Designing a minibinder against a uracil DNA glycosylase superfamily protein

The surface in question is formed by neighboring helices and their flanking loops on a uracil DNA glycosylase superfamily protein from Alphaproteobacteria. The binder has 66 residues, with two helices joined by a long, mostly looped segment.

Target sequence: MKNNLKNPILLGEAPKGENGYPFDWNAWSSKRLAEAMGYESKNIYKFFHPKNLLNEVQLTGNDRFDDFDHAKALANFPTLIGSGSRVVCVGTRVTQVVSDFLGLDDKGVETYIPYCKWGKVTADGHVFSRIPHPANRSGRWCHRAGRPAQPEQAINFLVATIRERYPDAFSWRKEITLS

Starting binder: MSPRARYLARAYLRAIRRVEAGTLMEPRRDGDDDDDRLRPLSPEEQARRRAAIIAEGRRALRRLAQ

In silico complex, binder last:
Amino acid sequence: MKNNLKNPILLGEAPKGENGYPFDWNAWSSKRLAEAMGYESKNIYKFFHPKNLLNEVQLTGNDRFDDFDHAKALANFPTLIGSGSRVVCVGTRVTQVVSDFLGLDDKGVETYIPYCKWGKVTADGHVFSRIPHPANRSGRWCHRAGRPAQPEQAINFLVATIRERYPDAFSWRKEITLS
Amino acid sequence: MSPRARYLARAYLRAIRRVEAGTLMEPRRDGDDDDDRLRPLSPEEQARRRAAIIAEGRRALRRLAQ
């Protein structure tokens, strides 16, 4: 089958692993994402173009704002995308950077960077989506007090997105059942 | 200037203009991190972040001119 689509960009904050690669195979967030979809973490590179807004390992500490340089991330962002890019924003910090680049308010974010679905095509011909960060204790991938984990929307979105280019992917797999 | 450098320069200029014209937003913090809604920053934080973004964008433009 001819495949005219390119793999979507999986856009993260910064490298977490020792080798500096975006969504490195050994990073636990990569393992969690791949395991939720039923694959090993190396398959992230098969189905996506992982990229990070920042090129250096982000310090993990008690002050999350000091670890993420929004201004540098915004300056880097246009170098990471090309004509017709499909971009999955991983987490709220990445979503913030892209929202600021596009000049969006809350309504605009829902239109152009919607949760777990593709948004409206931008003036530059790009399309965006967002998913919760697999590493965060955000509640979407992990249970929190009074808020159960709800990973199925993100999983279903990513599987459907992969199938746009790879129609036979996951043919052996049933939809993830949550109980 | 190369076509790619021209594209990047236009992208940085556009980003600077959009930041100057828009209200900067921040994700909710602590207990609300899984809420994808954004909220406006305080005026002081907006001014600091806007200035930092403009400074970094102009630095990137200067690197392209060399």
């Amino acid at each position: 089958m001819k495949n005219n689509l390119k793999n979507p960009i999986l856009l993260g904050e910064a490298p977490k692993g020792e080798n500096g690669y975006p969504f490195d195979w050994n990073a636990w967030s990569s393992k969690r994402l791949a395991e939720a979809m039923g694959y090993e973490s190396k398959n992230i590179y098969k189905f996506f173009h992982p990229k990070n807004l920042l090129n250096e390992v982000q310090l993990t500490g008690n002050d999350r704002f000091d670890d993420f340089d929004h201004a540098k991330a915004l300056a880097n962002f246009p170098t990471l995308i090309g004509s017709g890019s499909r971009v999955v924003c991983v987490g709220t910090r990445v979503t913030q950077v892209v929202s600021d680049f596009l000049g969006l308010d809350d309504k605009g974010v829902e239109t152009y960077i919607p949760y777990c679905k593709w948004g409206k095509v931008t003036a530059d011909g790009h399309v965006f989506s967002r998913i919760p960060h697999p590493a965060n204790r955000s509640g979407r991938w992990c249970h929190r007090a009074g808020r159960p984990a709800q990973p199925e929307q993100a999983i279903n979105f990513l599987v459907a997105t992969i199938r746009e280019r790879y129609p036979d992917a996951f043919s052996w797999r049933k939809e993830i059942t949550l109980s | 200037m190369s076509p790619r450098a021209r594209y990047l320069a236009r992208a940085y200029l556009r980003a600077i203009r959009r930041v100057e014209a828009g209200t900067l937003m921040e994700p909710r913090r602590d207990g609300d991190d899984d809420d994808d809604r954004l909220r406006p920053l305080s005026p002081e934080e907006q001014a600091r972040r806007r200035a930092a973004i403009i400074a970094e964008g102009r630095r990137a433009l200067r690197r392209l001119a060399q």

Every structure and binding change here comes from a computational model, and none was measured. Each round mutates the current lead, the best design so far, and mutations always refer to the binder.

Round 1 introduces L8->F/Y12->W/R18->H/I53->K, which is predicted to bind worse than the start. Three mutations put new rings on the first helix, and the fourth adds a charge to the second. Neither design can be placed reliably on the target, so contacts cannot explain the difference.

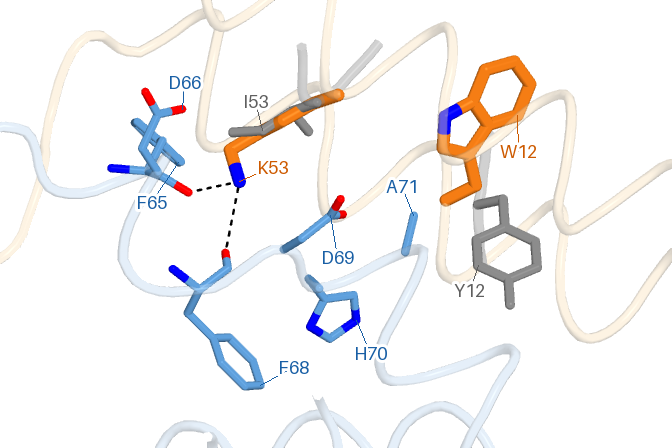
I53->K and Y12->W near target F68, H70 and A71, with the old binder overlaid on the new pose, old side chains gray, new ones orange and target residues blue. Throughout, dashed lines are the polar contacts of just the one model drawn; the text goes by what most predictions agree on, which may be fewer bonds.

Round 2 tries A15->L, a large predicted gain, and this becomes the current lead. The binder now has a defined pose, with the first-helix leucine against target L74 and F101. Leucine probably reaches far enough to bury this hydrophobic patch, where alanine's methyl group falls short.

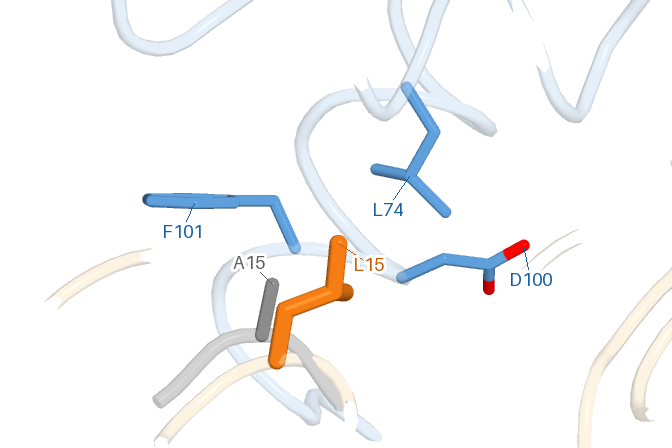
A15->L beside target L74, D100 and F101.

In round 3, R18->K/E56->D is strongly disfavored by the calculation. In the current lead, binder R18 hydrogen-bonds to the backbone of target F101 and touches L102, while binder E56, on the second helix, rests against target A71 and K72. Both mutations keep the charge, yet the pose becomes uncertain. Reach or hydrogen-bond geometry may matter at either position.

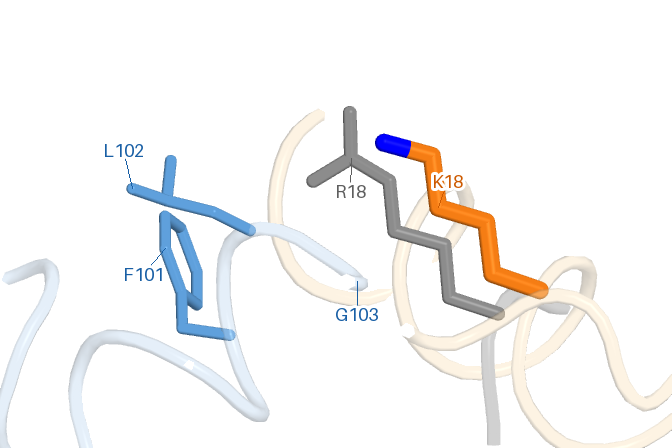
R18->K overlaid on the earlier pose, near target F101, L102 and G103.

Round 4, Y7->E/L15->F/A52->Q/E56->S, is predicted to bind much more weakly, with no dependable placement. Binder Y7 and A52 only graze the target beforehand, whereas L15 and E56 make firmer contacts. A rigid phenylalanine may fit poorly between target L74 and F101, but the four effects cannot be separated.

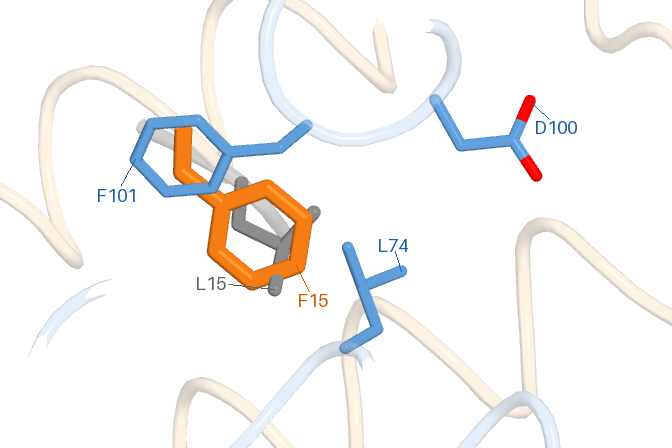
L15->F beside target L74, D100 and F101.

Round 5 brings A11->L/L15->G/P27->I/D32->K and a predicted loss. The pose shifts, binder L11 reaches target P78 as well as F101, and loop residue I27 meets target T95 as well as Q96. Binder Y7 gains a hydrogen bond to target H126, while position 32 loses its faint contacts. Glycine at 15, however, abandons target L74 and scarcely reaches F101. That lost packing, with glycine's tendency to loosen helices, may outweigh the additions.

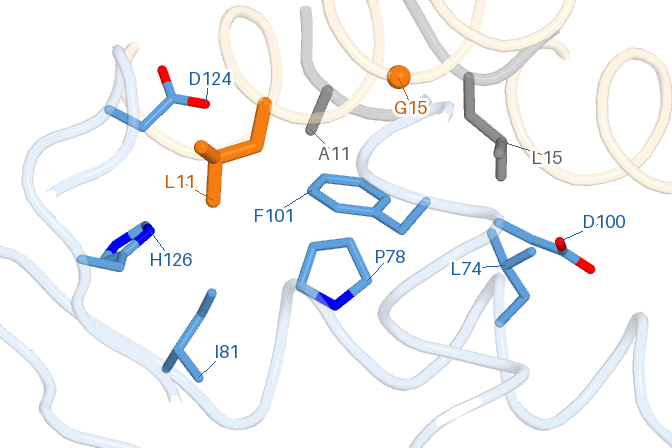
A11->L and L15->G near target L74, P78 and F101.

Round 6 tests A52->W, a large predicted loss. The alanine, on the second helix, just brushes target A71, and with tryptophan no clear pose emerges. There is probably too little room for so large a ring.

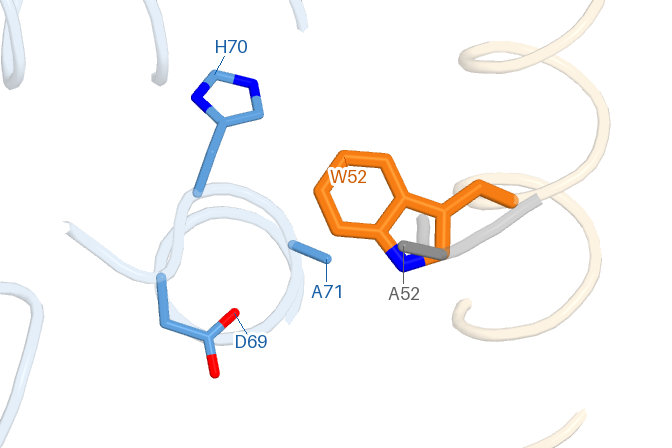
A52->W near target D69, H70 and A71.

In round 7, R4->A/R18->E is predicted to be very harmful. Both first-helix arginines hydrogen-bond to the target backbone, R4 at T79 and I81, and R18 at F101. Neither new side chain can donate such bonds, which may be why the model cannot settle on a placement.

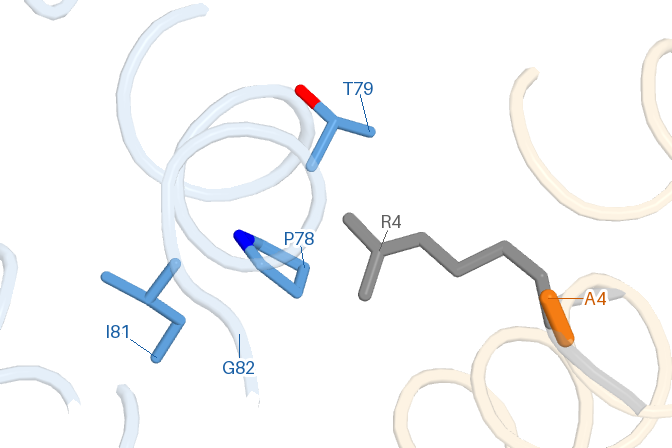
R4->A overlaid on the earlier pose, near target P78, T79 and I81.

Round 8 combines R4->K/R14->Q/D32->A/L38->D and is predicted to bind far worse. Besides altering R4, it removes the charge that pairs binder R14 with target D124, and puts an acid where binder L38 lies against target Q96. Binder D32 only skims the target around S138 beforehand. The variant's pose is unresolved, and no one mutation can be blamed.

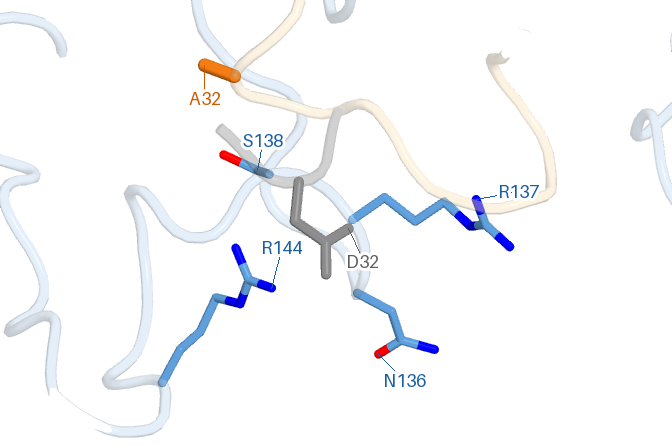
D32->A overlaid on the earlier pose, near target R137 and S138.

Round 9 makes R4->S alone, and the calculation strongly disfavors it. Again there is no trustworthy pose. Serine can form hydrogen bonds, but is probably too short to reach the backbone of target T79 and I81. These lie around the end of a helix, where exposed carbonyls suit arginine's positive guanidinium group.

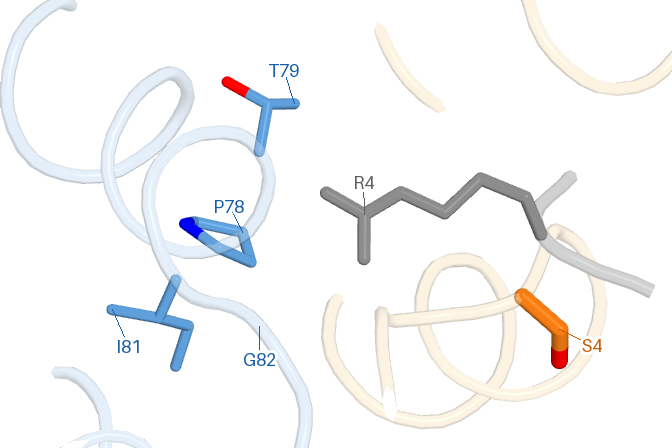
R4->S near target P78, T79, I81 and G82.

Round 10, R49->I, is predicted to bind more weakly. This second-helix position trades packing against target H70 for A71. As the binder shifts, its first helix gains contacts, but its E56 leaves target A71 and K72. The long arginine may seat the second helix better than a short, branched side chain.

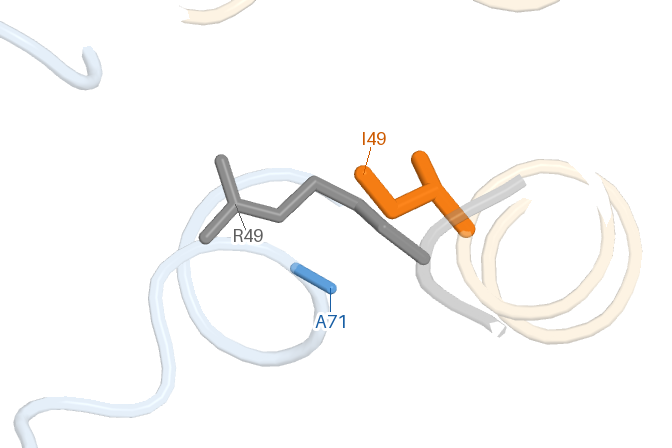
R49->I beside target A71, with the old binder overlaid on the new pose.

In round 11, R4->A/M25->V/E26->R/R49->A gives a predicted loss. Neither alanine keeps its arginine's contacts, and in the shifted loop V25 lacks methionine's backbone hydrogen bond to target Q96 and its packing against D105. Binder R26, replacing a glutamate that hardly meets Q96, hydrogen-bonds to target S99 and the L104 backbone and forms a salt bridge with D106. Any benefit from these may be masked by the losses.

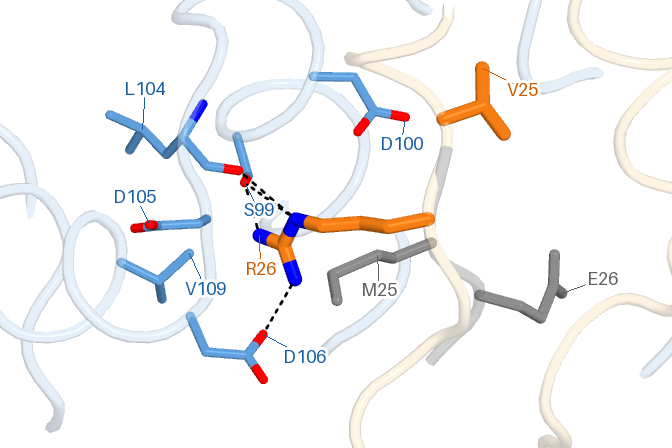
E26->R and M25->V near target S99, L104 and D106, with the old binder overlaid on the new pose.

Round 12 introduces M25->R/E26->N, which is predicted to bind much more tightly and becomes the current lead. Binder R25 gives up the bond to target Q96 but still lies against D105, adding a hydrogen bond to S99 and a salt bridge with D106. Binder N26 has no lasting contact. The pose adjusts, and binder R4, Y7 and R18 gain hydrogen bonds to the target's P78 backbone, D124 and D100 backbone, respectively. Arginine plausibly suits this acidic patch by combining a methionine-like stalk with a positive tip, though neither mutation is tested alone.

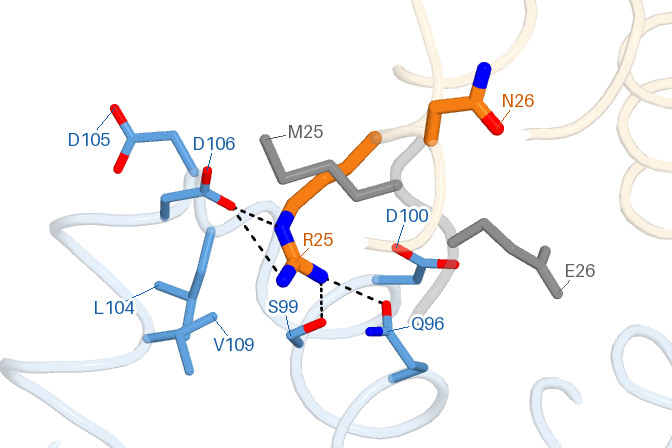
M25->R and E26->N near target Q96, S99, D105 and D106.

Round 13 tries A9->R/Y12->W, predicted to be harmless but no real help, so it is not kept. Position 9 stays off the interface. Binder Y12 hydrogen-bonds to the backbone of target A75 and touches A75 and P78, whereas tryptophan lies against L74, A75 and F101 without that bond. Other first-helix contacts rearrange as the pose moves, and the trades appear to cancel.

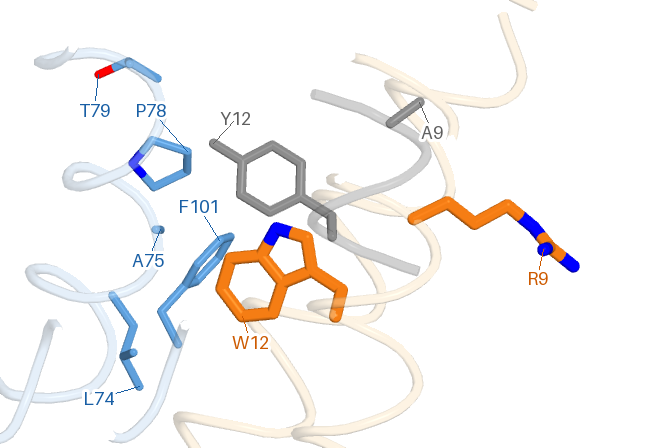
Y12->W and A9->R, shown with target L74, A75, P78 and F101.

In round 14, R4->I/R49->L is disfavored by the calculation. Binder L49 preserves the packing against target H70, but I4 loses the backbone bonds to target P78, T79 and I81. Binder Y7 also lets go of target D124 as the pose shifts. Position 4 is the likelier cause, in keeping with round 9.

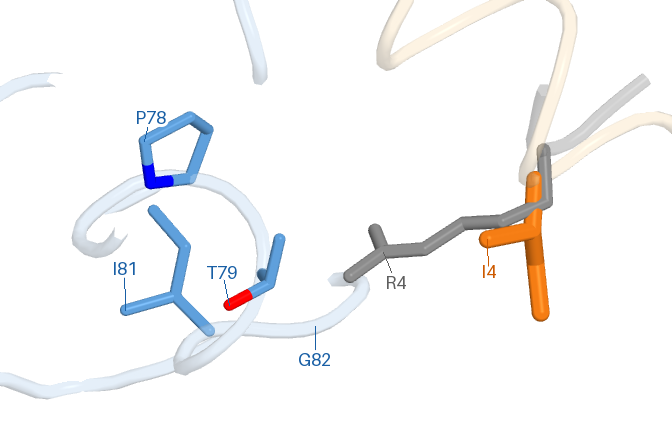
R4->I near target P78, T79, I81 and G82.

Round 15, P27->L/R28->A/D32->G/G57->L, is predicted to bind better and is kept. The binder's loop gives up P27's slight touch on target Q96, R28's salt bridge with target D106 and D32's packing against target R140. On the second helix, L57 reaches target A75, where glycine offered nothing. In the shifted pose, binder L15 gains packing against target F101, while binder R18 and L38 lose their contacts with target D100 and T92, respectively. Added burial and a steadier helix may outweigh the losses, but L57's share is not isolated.

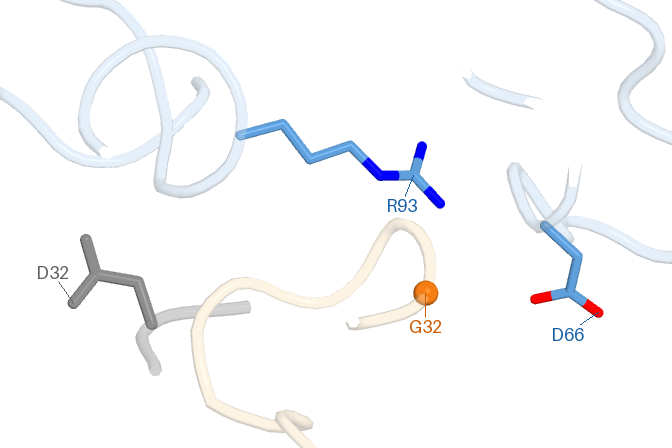
D32->G with target D66 and R93, the old binder overlaid on the new pose.

The round 15 design is the best overall. It carries A15->L/M25->R/E26->N/P27->L/R28->A/D32->G/G57->L, has a confidently modelled interface and is predicted to bind far better than the start.

Final binder: MSPRARYLARAYLRLIRRVEAGTLRNLARDGGDDDDRLRPLSPEEQARRRAAIIAELRRALRRLAQ

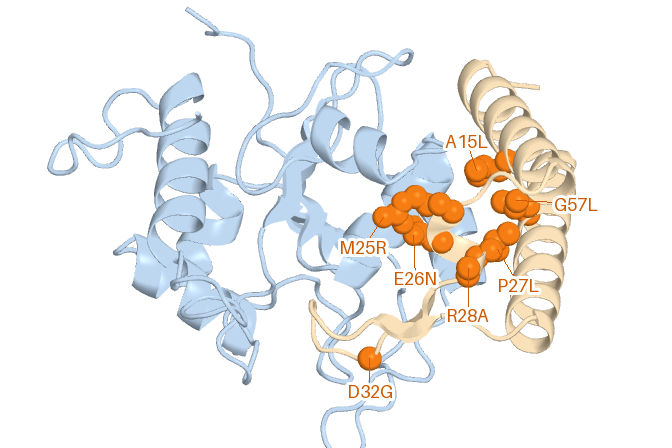
The final complex, with the target pale blue, the binder pale orange and side chains that differ from the start as orange spheres.

The predictions favor a hydrophobic center covering target A71, L74, A75, P78 and F101. Leucine at binder position 15 has the clearest support, with L8, A11, I53 and L57 alongside it and either tyrosine or tryptophan at 12. Around that center they favor long polar side chains: binder R4 and R18 for the target backbone, Y7 and R14 for target D124, R25 for target D106, and R49 and E56 against target H70 to K72. Binder D33 and D35 also engage target R140, though neither is ever varied.

The calculation argues against replacing R4, putting a bulky ring at 52 or using isoleucine at 49. Glycine or phenylalanine at 15, and shorter side chains at 18 and 56, also look best avoided, although that evidence comes only from combined mutations.